Scientist: The target is the DRTGG domain-containing protein from Erysipelotrichaceae: MRADEITGAVHAVTLHTADAGWKEKEYSAAFATDLMSDALAMIQKSPESTVLITGLCNAQVLRTAEMLDVNLVIIVRGKHLSDLDLSIADEMNISLFSTDLTMYETCGILYEKGLHGI

The starting nanobody, numbered sequentially along its chain, is: QVQLQESGGGTVQPGGSLKLSCSAAPEYFSRLVLSGWFRQAPGQEREFVAGILSVNGKTYYADSVKGRFTISRDNAMNAVYLQMNSVKAEDTAVYYCAALSKDDTEYNDDLYAYWGQGTQVTVSS

Computed backbone of the complex, before any changes:
Amino acid sequence: MRADEITGAVHAVTLHTADAGWKEKEYSAAFATDLMSDALAMIQKSPESTVLITGLCNAQVLRTAEMLDVNLVIIVRGKHLSDLDLSIADEMNISLFSTDLTMYETCGILYEKGLHGI
Amino acid sequence: QVQLQESGGGTVQPGGSLKLSCSAAPEYFSRLVLSGWFRQAPGQEREFVAGILSVNGKTYYADSVKGRFTISRDNAMNAVYLQMNSVKAEDTAVYYCAALSKDDTEYNDDLYAYWGQGTQVTVSS
Repeated sequence: MRADEITGAVHAVTLHTADAGWKEKEYSAAFATDLMSDALAMIQKSPESTVLITGLCNAQVLRTAEMLDVNLVIIVRGKHLSDLDLSIADEMNISLFSTDLTMYETCGILYEKGLHGI
Repeated sequence: QVQLQESGGGTVQPGGSLKLSCSAAPEYFSRLVLSGWFRQAPGQEREFVAGILSVNGKTYYADSVKGRFTISRDNAMNAVYLQMNSVKAEDTAVYYCAALSKDDTEYNDDLYAYWGQGTQVTVSS
């Protein structure tokens, strides 16, 4: 599933995109968590094609994504990052989006469209 | 609780080598997802040195130590190591082992929840 199909499906707004060509990147799995320790433990196979879905909206999310080589993050419940945190995302080459949907709604829509779990 | 034990600190000449160790009890070590080293010189803030991710073995280094220091993980010994080569006077600091367990729900901004007591490394002629 392409990044632009994923973000369009959940009506996400752009917070940051670092790479030209982010829209065409293909994703095969998603993982949803509010615990970055769980993300670090569970995202093993193909992190570069795994979407991280979270209700956390802070630098810890960006740090976790960088460490895992996860490059697409969807923040749920309409939260926003500070300008300082967004500048960190640019240095890390992470595409970051926000949706007004809840985590369950976001996961449900994407799963129904064939983006399954890790 | 996870208890991290550092060892291997001491005095070393410029250009020399030193190996630091950080260990935990096997039942805690097997649950660590992120391990690393920080350092603090007198009058300075604690700074990141190196980290290793358990899930895939990826390593991370501060620019100031790239090519000179190597972090590694030994599951059989329940330990994380910092091999310090080509040491410089500016490497003089207290070195802290740090870790994150997969069970942690609270951690600092760098994702670390547990800290060792520190081991002194002194680089002097």

All structures and binding outcomes here are computed predictions, not measurements.

Up, down or flat: binding after Asp104→Leu in the binder's CDR3?

Colleague: Down, by prediction. Asp104 makes a backbone hydrogen bond to target Ser37, and the variant has no reliable placement on the target. Leucine has the same backbone atoms, so the aspartate side chain may help shape the loop. The starting sequence remains the working design.

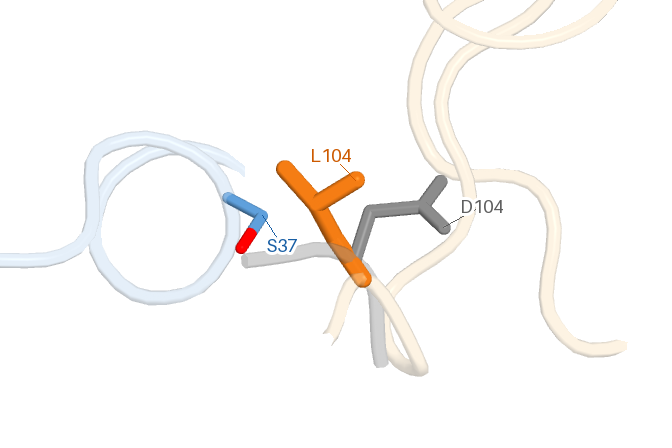
Asp104→Leu near target Ser37, overlaid on the earlier pose, with the old side chain gray, the new one orange and target residues blue. Throughout, dashed lines are the polar contacts of just the one model drawn; the text goes by what most predictions agree on, which may be fewer bonds.

Scientist: Suppose the working design acquires Tyr60→Ile in CDR2, with Lys102→Ser and Asp110→Ile in CDR3. Which way would binding move?

Colleague: Downward, the prediction says. Tyr60 rests against target Met67 and hydrogen-bonds to its backbone, which isoleucine's side chain cannot do. Lys102 only grazes target Ser37, Asp38 and Ala41, and Asp110 grazes Arg63. The variant's position is uncertain, no single substitution can be blamed, and all are dropped.

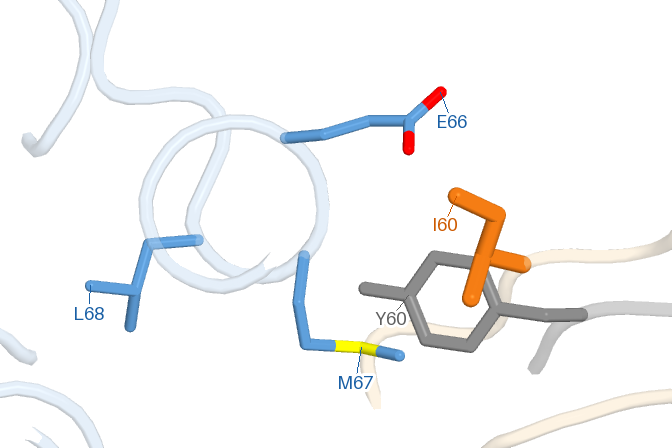
Tyr60→Ile with target Glu66, Met67 and Leu68.

Scientist: If you tried Lys102→Pro alone, what would you anticipate?

Colleague: Essentially no change in predicted binding. Proline still brushes target Ser37 and Ala41, losing only the faint contact with Asp38. This peripheral position seems not to need its positive charge. With nothing gained, Lys102 stays.

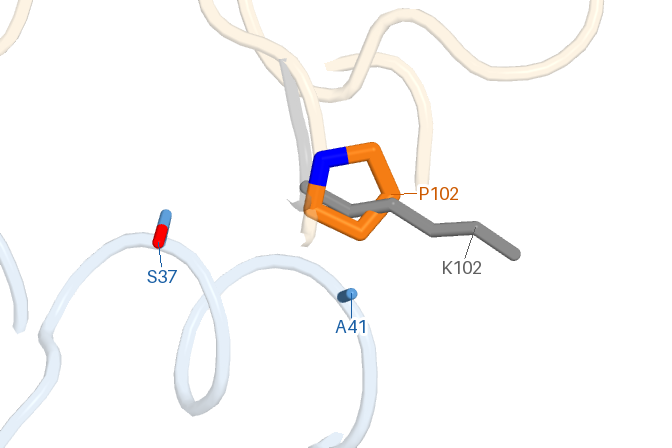
Lys102→Pro with target Ser37 and Ala41.

Scientist: Does Leu100→Trp in CDR3 send binding up, down or nowhere?

Colleague: Far down, as modelled. Leu100 sits against target Ser37, and with tryptophan no dependable complex emerges. The large, rigid ring plausibly overfills a space that suits leucine, so Leu100 stays.

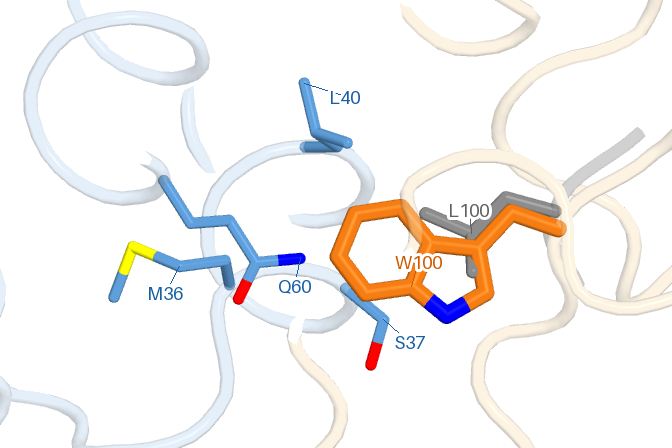
Leu100→Trp with target Met36, Ser37, Leu40 and Gln60.

Scientist: Imagine Tyr60→Lys, Leu100→Asn and Tyr107→Arg together. Where would binding go?

Colleague: Most likely downward, and the predicted arrangement is unreliable. Besides the binder's Tyr60 and Leu100 contacts, this disturbs CDR3's Tyr107, which lies against target Met36 and Gln60. It also hydrogen-bonds to the Met36 backbone and makes a backbone hydrogen bond with Gln60. Polar or charged replacements may suit these packing roles poorly, but their effects can't be separated. None is kept.

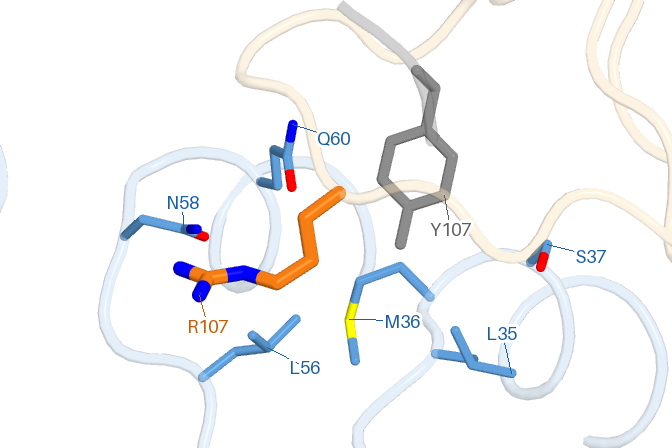
Tyr107→Arg overlaid on the earlier pose, with target residues including Met36, Ser37 and Gln60.

Scientist: What would you expect from Val33→Ile in CDR1, with Val55→Gly and Tyr60→Leu in CDR2?

Colleague: A predicted improvement, making this the working design. The longer Ile33 keeps valine's contacts with target Leu40 and Ala41 and also reaches Ser37. Gly55 only skims target Gln44, where valine made firm contact. Leu60 gives up the hydrogen bond to target Met67 but lies against both Glu66 and Met67. Elsewhere, binder Leu111 loses touch with target Thr64. Better nonpolar fit may outweigh the losses, though this variant alone can't assign credit.

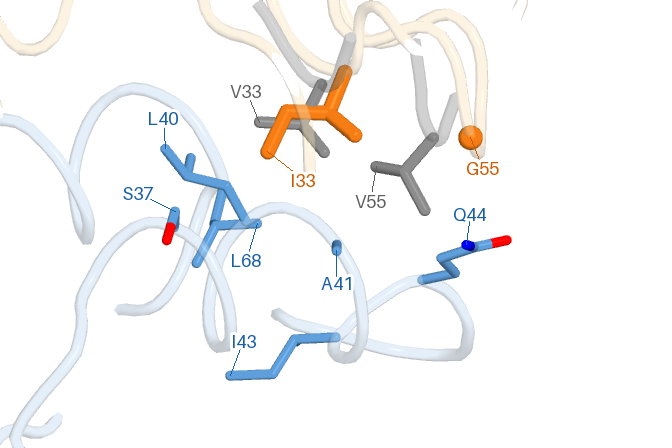
Val33→Ile and Val55→Gly with target residues including Ser37, Leu40, Ala41 and Gln44.

Scientist: Up, down or flat after Ile52→Glu and Leu53→Ser in CDR2, plus Leu100→Val?

Colleague: Sharply down in the prediction, with no trustworthy placement. Binder Leu53 covers a hydrophobic patch of target Leu40, Met67 and Leu68, while Ile52 just brushes Met67. Serine would leave that patch less covered, glutamate brings charge beside it, and valine has less reach toward target Ser37. Any of these could contribute, and all are discarded.

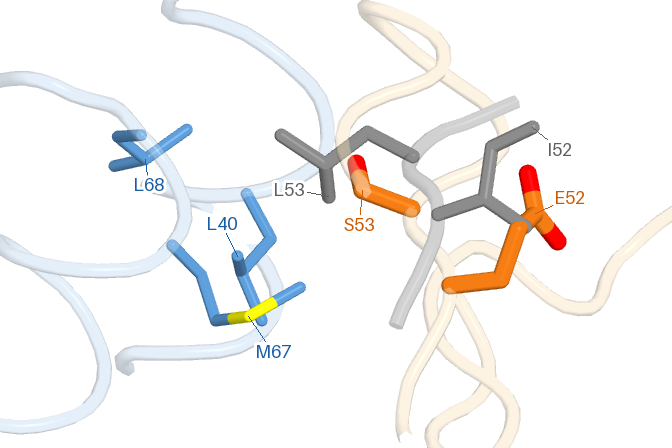
Leu53→Ser and Ile52→Glu with target Leu40, Met67 and Leu68.

Scientist: If the working design gains Ile33→Ser and Leu34→Ala in CDR1, along with Asp110→Trp, which way does binding move?

Colleague: Steeply downward, as computed, and the binder finds no convincing position. Ile33 touches target Ser37, Leu40 and Ala41, and Leu34 touches Met67. Shrinking both probably strips away useful nonpolar surface. Asp110 has no persistent target contact, but tryptophan there could also disturb the loop. The working design stands.

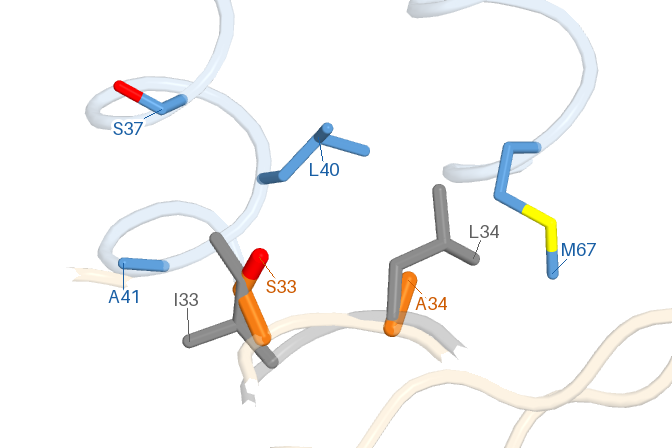
Ile33→Ser and Leu34→Ala overlaid on the earlier pose, with target Ser37, Leu40, Ala41 and Met67.

Scientist: What would you anticipate from Asp109→Asn in CDR3?

Colleague: A large predicted decline, so Asp109 stays. In the working design it makes a backbone hydrogen bond to target Arg63, while the variant has no credible bound arrangement. Asparagine is nearly the same size but neutral, suggesting that the carboxylate matters. The backbone contact alone doesn't explain why.

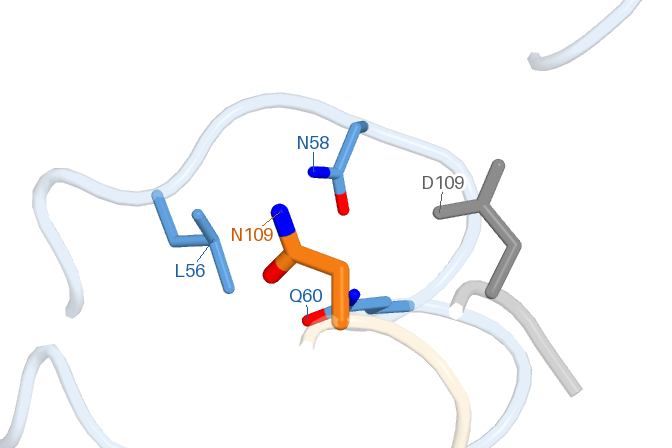
Asp109→Asn overlaid on the earlier pose, with target Leu56, Asn58 and Gln60.

Scientist: And Asp109→Phe: up, down or flat?

Colleague: Predicted down, though less steeply than with asparagine. The placement is again uncertain, so the bond to target Arg63 can't be confirmed. Both replacements remove the negative charge, which fits a preference for aspartate but doesn't explain why the bulkier one costs less. Asp109 is retained.

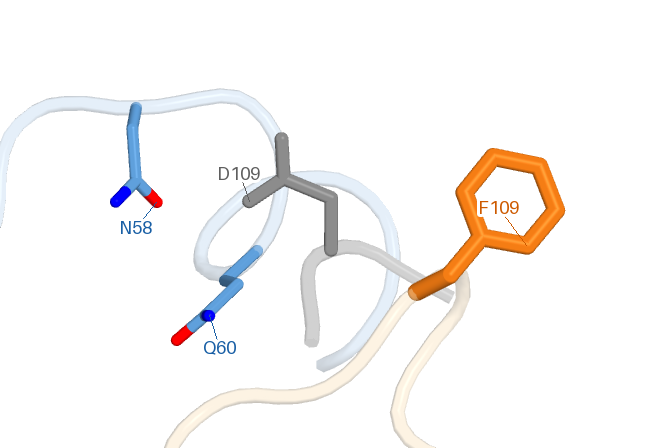
Asp109→Phe overlaid on the earlier pose, with target Asn58 and Gln60.

Scientist: Suppose the binder takes Leu60→Tyr, restoring its original residue. Where would binding head?

Colleague: Far downward, by prediction. Leucine's contacts with target Glu66 and Met67 give way to a poorly defined complex. This isolates position 60: alongside Ile33 and Gly55, leucine is strongly favored and stays. Since tyrosine is accommodated in the starting design, the preference may depend on the surrounding residues.

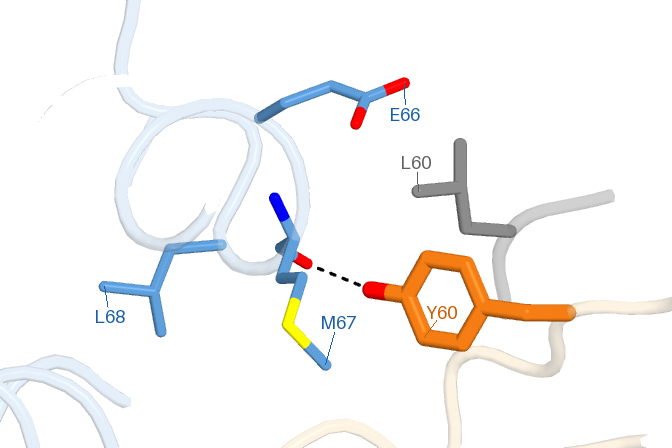
Leu60→Tyr with target Glu66, Met67 and Leu68.

Scientist: If you tried Asn108→Gly in CDR3, what would you expect?

Colleague: A large improvement in predicted binding, and it joins the working design. The backbone hydrogen bond to target Gln60 persists, and the gains appear elsewhere. Binder Asn56 now meets target Gln44, Asp109 meets Ala59, and Leu111 regains Thr64. Glycine allows backbone angles that other residues resist, so it may let the loop settle and the whole binder sit more snugly.

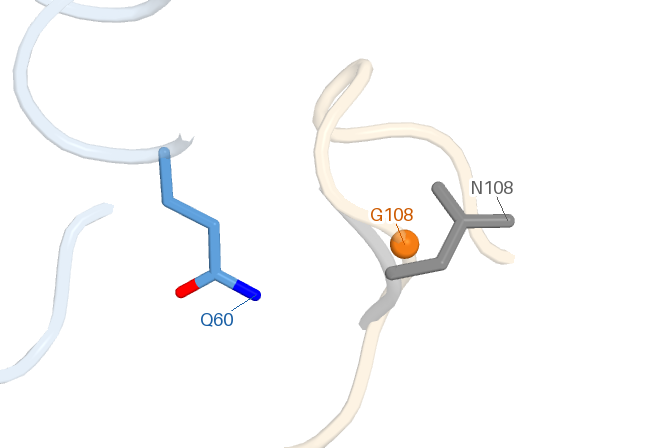
Asn108→Gly with target Gln60.

Scientist: Up, down or flat with Tyr107→Phe?

Colleague: Up, as modelled, so Phe107 is carried forward. Removing the hydroxyl costs the hydrogen bond to the target's Met36 backbone, and contact with Leu35 goes too. The ring still lies against Met36 and Gln60, adds Ser37, and the backbone bond to Gln60 survives. Binder Asp109 also gains contact with target Gln60. The ring's fit seems to matter more than the hydroxyl's bond.

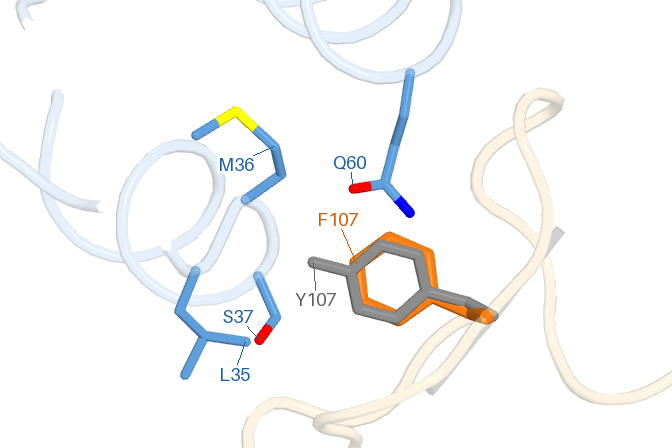
Tyr107→Phe with target Leu35, Met36, Ser37 and Gln60.

Scientist: If the working design acquires Gly108→Ala, which way would binding move?

Colleague: Strongly downward, in the prediction. Glycine makes the backbone hydrogen bond to target Gln60, whereas the alanine variant can't be placed with any assurance. That one methyl group costs so much suggests a tight space or a backbone shape that alanine resists. Gly108 stays.

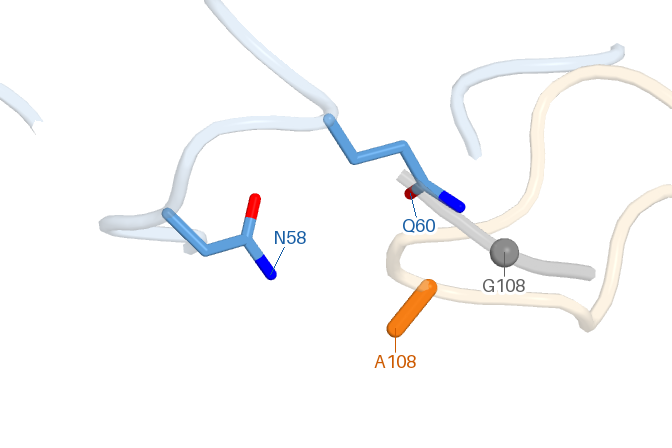
Gly108→Ala overlaid on the earlier pose, with target Asn58 and Gln60.

Scientist: What outcome would you anticipate for Leu100→Ser?

Colleague: A steep predicted decline. Serine loses leucine's contact with target Ser37 and finds no lasting replacement. Other CDR3 contacts go too: Thr105 leaves target Leu35, while Gly108 loses its backbone bond to target Gln60 and Asp109 its contact there. Leu100 may therefore brace the loop, and it stays. With tryptophan also disfavored, a medium-sized hydrophobic side chain seems to fit best.

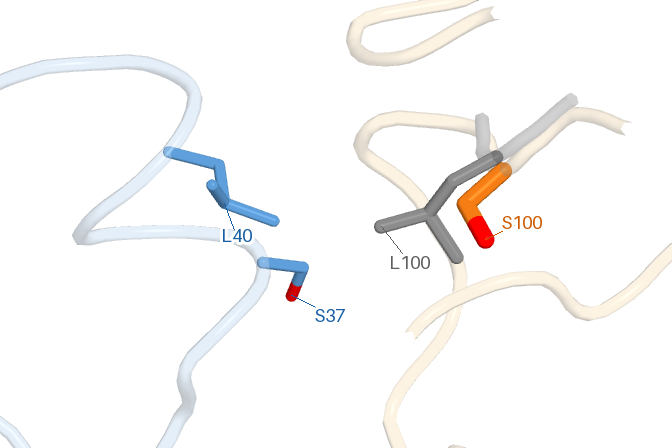
Leu100→Ser with target Ser37 and Leu40.

Scientist: Is binding up, down or flat after the reversion Gly108→Asn?

Colleague: Down, as computed, so glycine remains. The backbone hydrogen bond to target Gln60 fades to a glancing contact. Asparagine is larger than alanine yet costs less, so size alone isn't the explanation. It adopts glycine-like backbone angles more readily than most residues, which points toward loop shape.

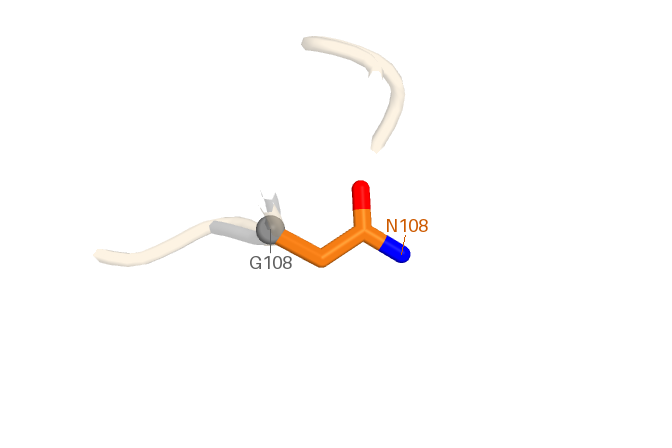
Gly108→Asn, with no target residue near enough to be drawn.

Scientist: Suppose we introduce Phe107→Gln. Which direction would binding take?

Colleague: Far downward, the prediction says. Glutamine keeps the backbone bond to target Gln60 but loses the ring's packing against Met36, Ser37 and Gln60. Binder Asp109 also comes away from target Ala59 and Gln60, and Leu111 from Thr64. A flexible polar chain apparently can't supply the broad surface that tyrosine and phenylalanine offer. Phe107 stays.

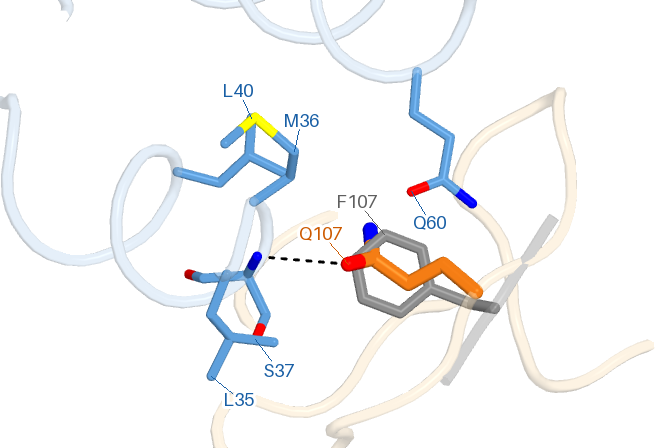
Phe107→Gln with target Leu35, Met36, Ser37, Leu40 and Gln60.

Scientist: If you tried Gly108→Leu, what would you expect?

Colleague: A large decline in modelled binding, so Gly108 is kept. Leucine preserves its own backbone bond to target Gln60, but binder Phe107 loses its bond to that residue. Binder Thr105 also parts from target Leu35, and Asn56 from Gln44. As with the other replacements for glycine, a changed loop shape is a plausible cause.

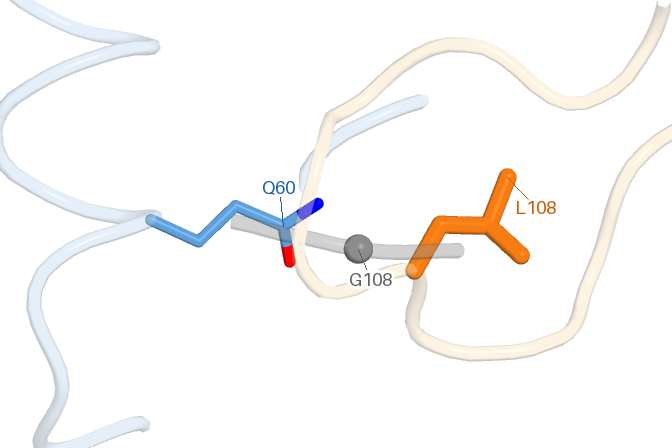
Gly108→Leu with target Gln60.

Scientist: Which design comes out best overall?

Colleague: The one carrying Val33→Ile, Val55→Gly, Tyr60→Leu, Tyr107→Phe and Asn108→Gly. It is predicted to bind far better than the start, with a confidently modelled interface. Its sequence is: QVQLQESGGGTVQPGGSLKLSCSAAPEYFSRLILSGWFRQAPGQEREFVAGILSGNGKTLYADSVKGRFTISRDNAMNAVYLQMNSVKAEDTAVYYCAALSKDDTEFGDDLYAYWGQGTQVTVSS

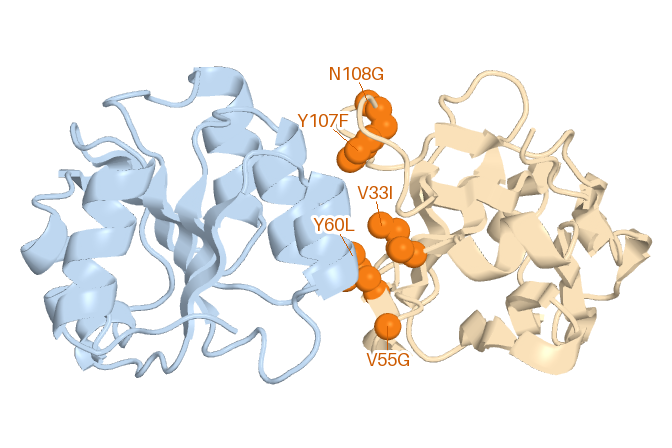
The whole final complex, with the target pale blue, the binder pale orange and side chains that differ from the start as orange spheres.

Scientist: So what does this target want from a binder?

Colleague: The predictions favor nonpolar cover for its largely helical face. Binder Leu34, Leu53 and Leu60 gather around target Met67, with Leu53 also reaching Leu40 and Leu68, while Ile33 meets Ser37 and Ala41. Of these, only Leu60 has its contribution isolated. At the edge, binder Asn56 hydrogen-bonds to the backbone of target Gln44, and Lys58 lies against Asp69.

In CDR3, they favor leucine at 100 against target Ser37, phenylalanine at 107 against Met36, Ser37 and Gln60, and glycine at 108. Positions 107 and 108 both make backbone hydrogen bonds with target Gln60. Aspartate is preferred at 104 and 109, possibly for loop shape, while Thr105 meets target Leu35 and Leu111 spans Gln60, Arg63 and Thr64. Position 102 appears more forgiving.

The predictions argue against much larger or small polar residues at 100, a flexible polar chain at 107, side chains at 108, and replacing either of those aspartates with a neutral residue. They also disfavor holding on to tyrosine at 60 or 107 for its hydrogen bond, since in this design the nonpolar replacements are expected to bind better.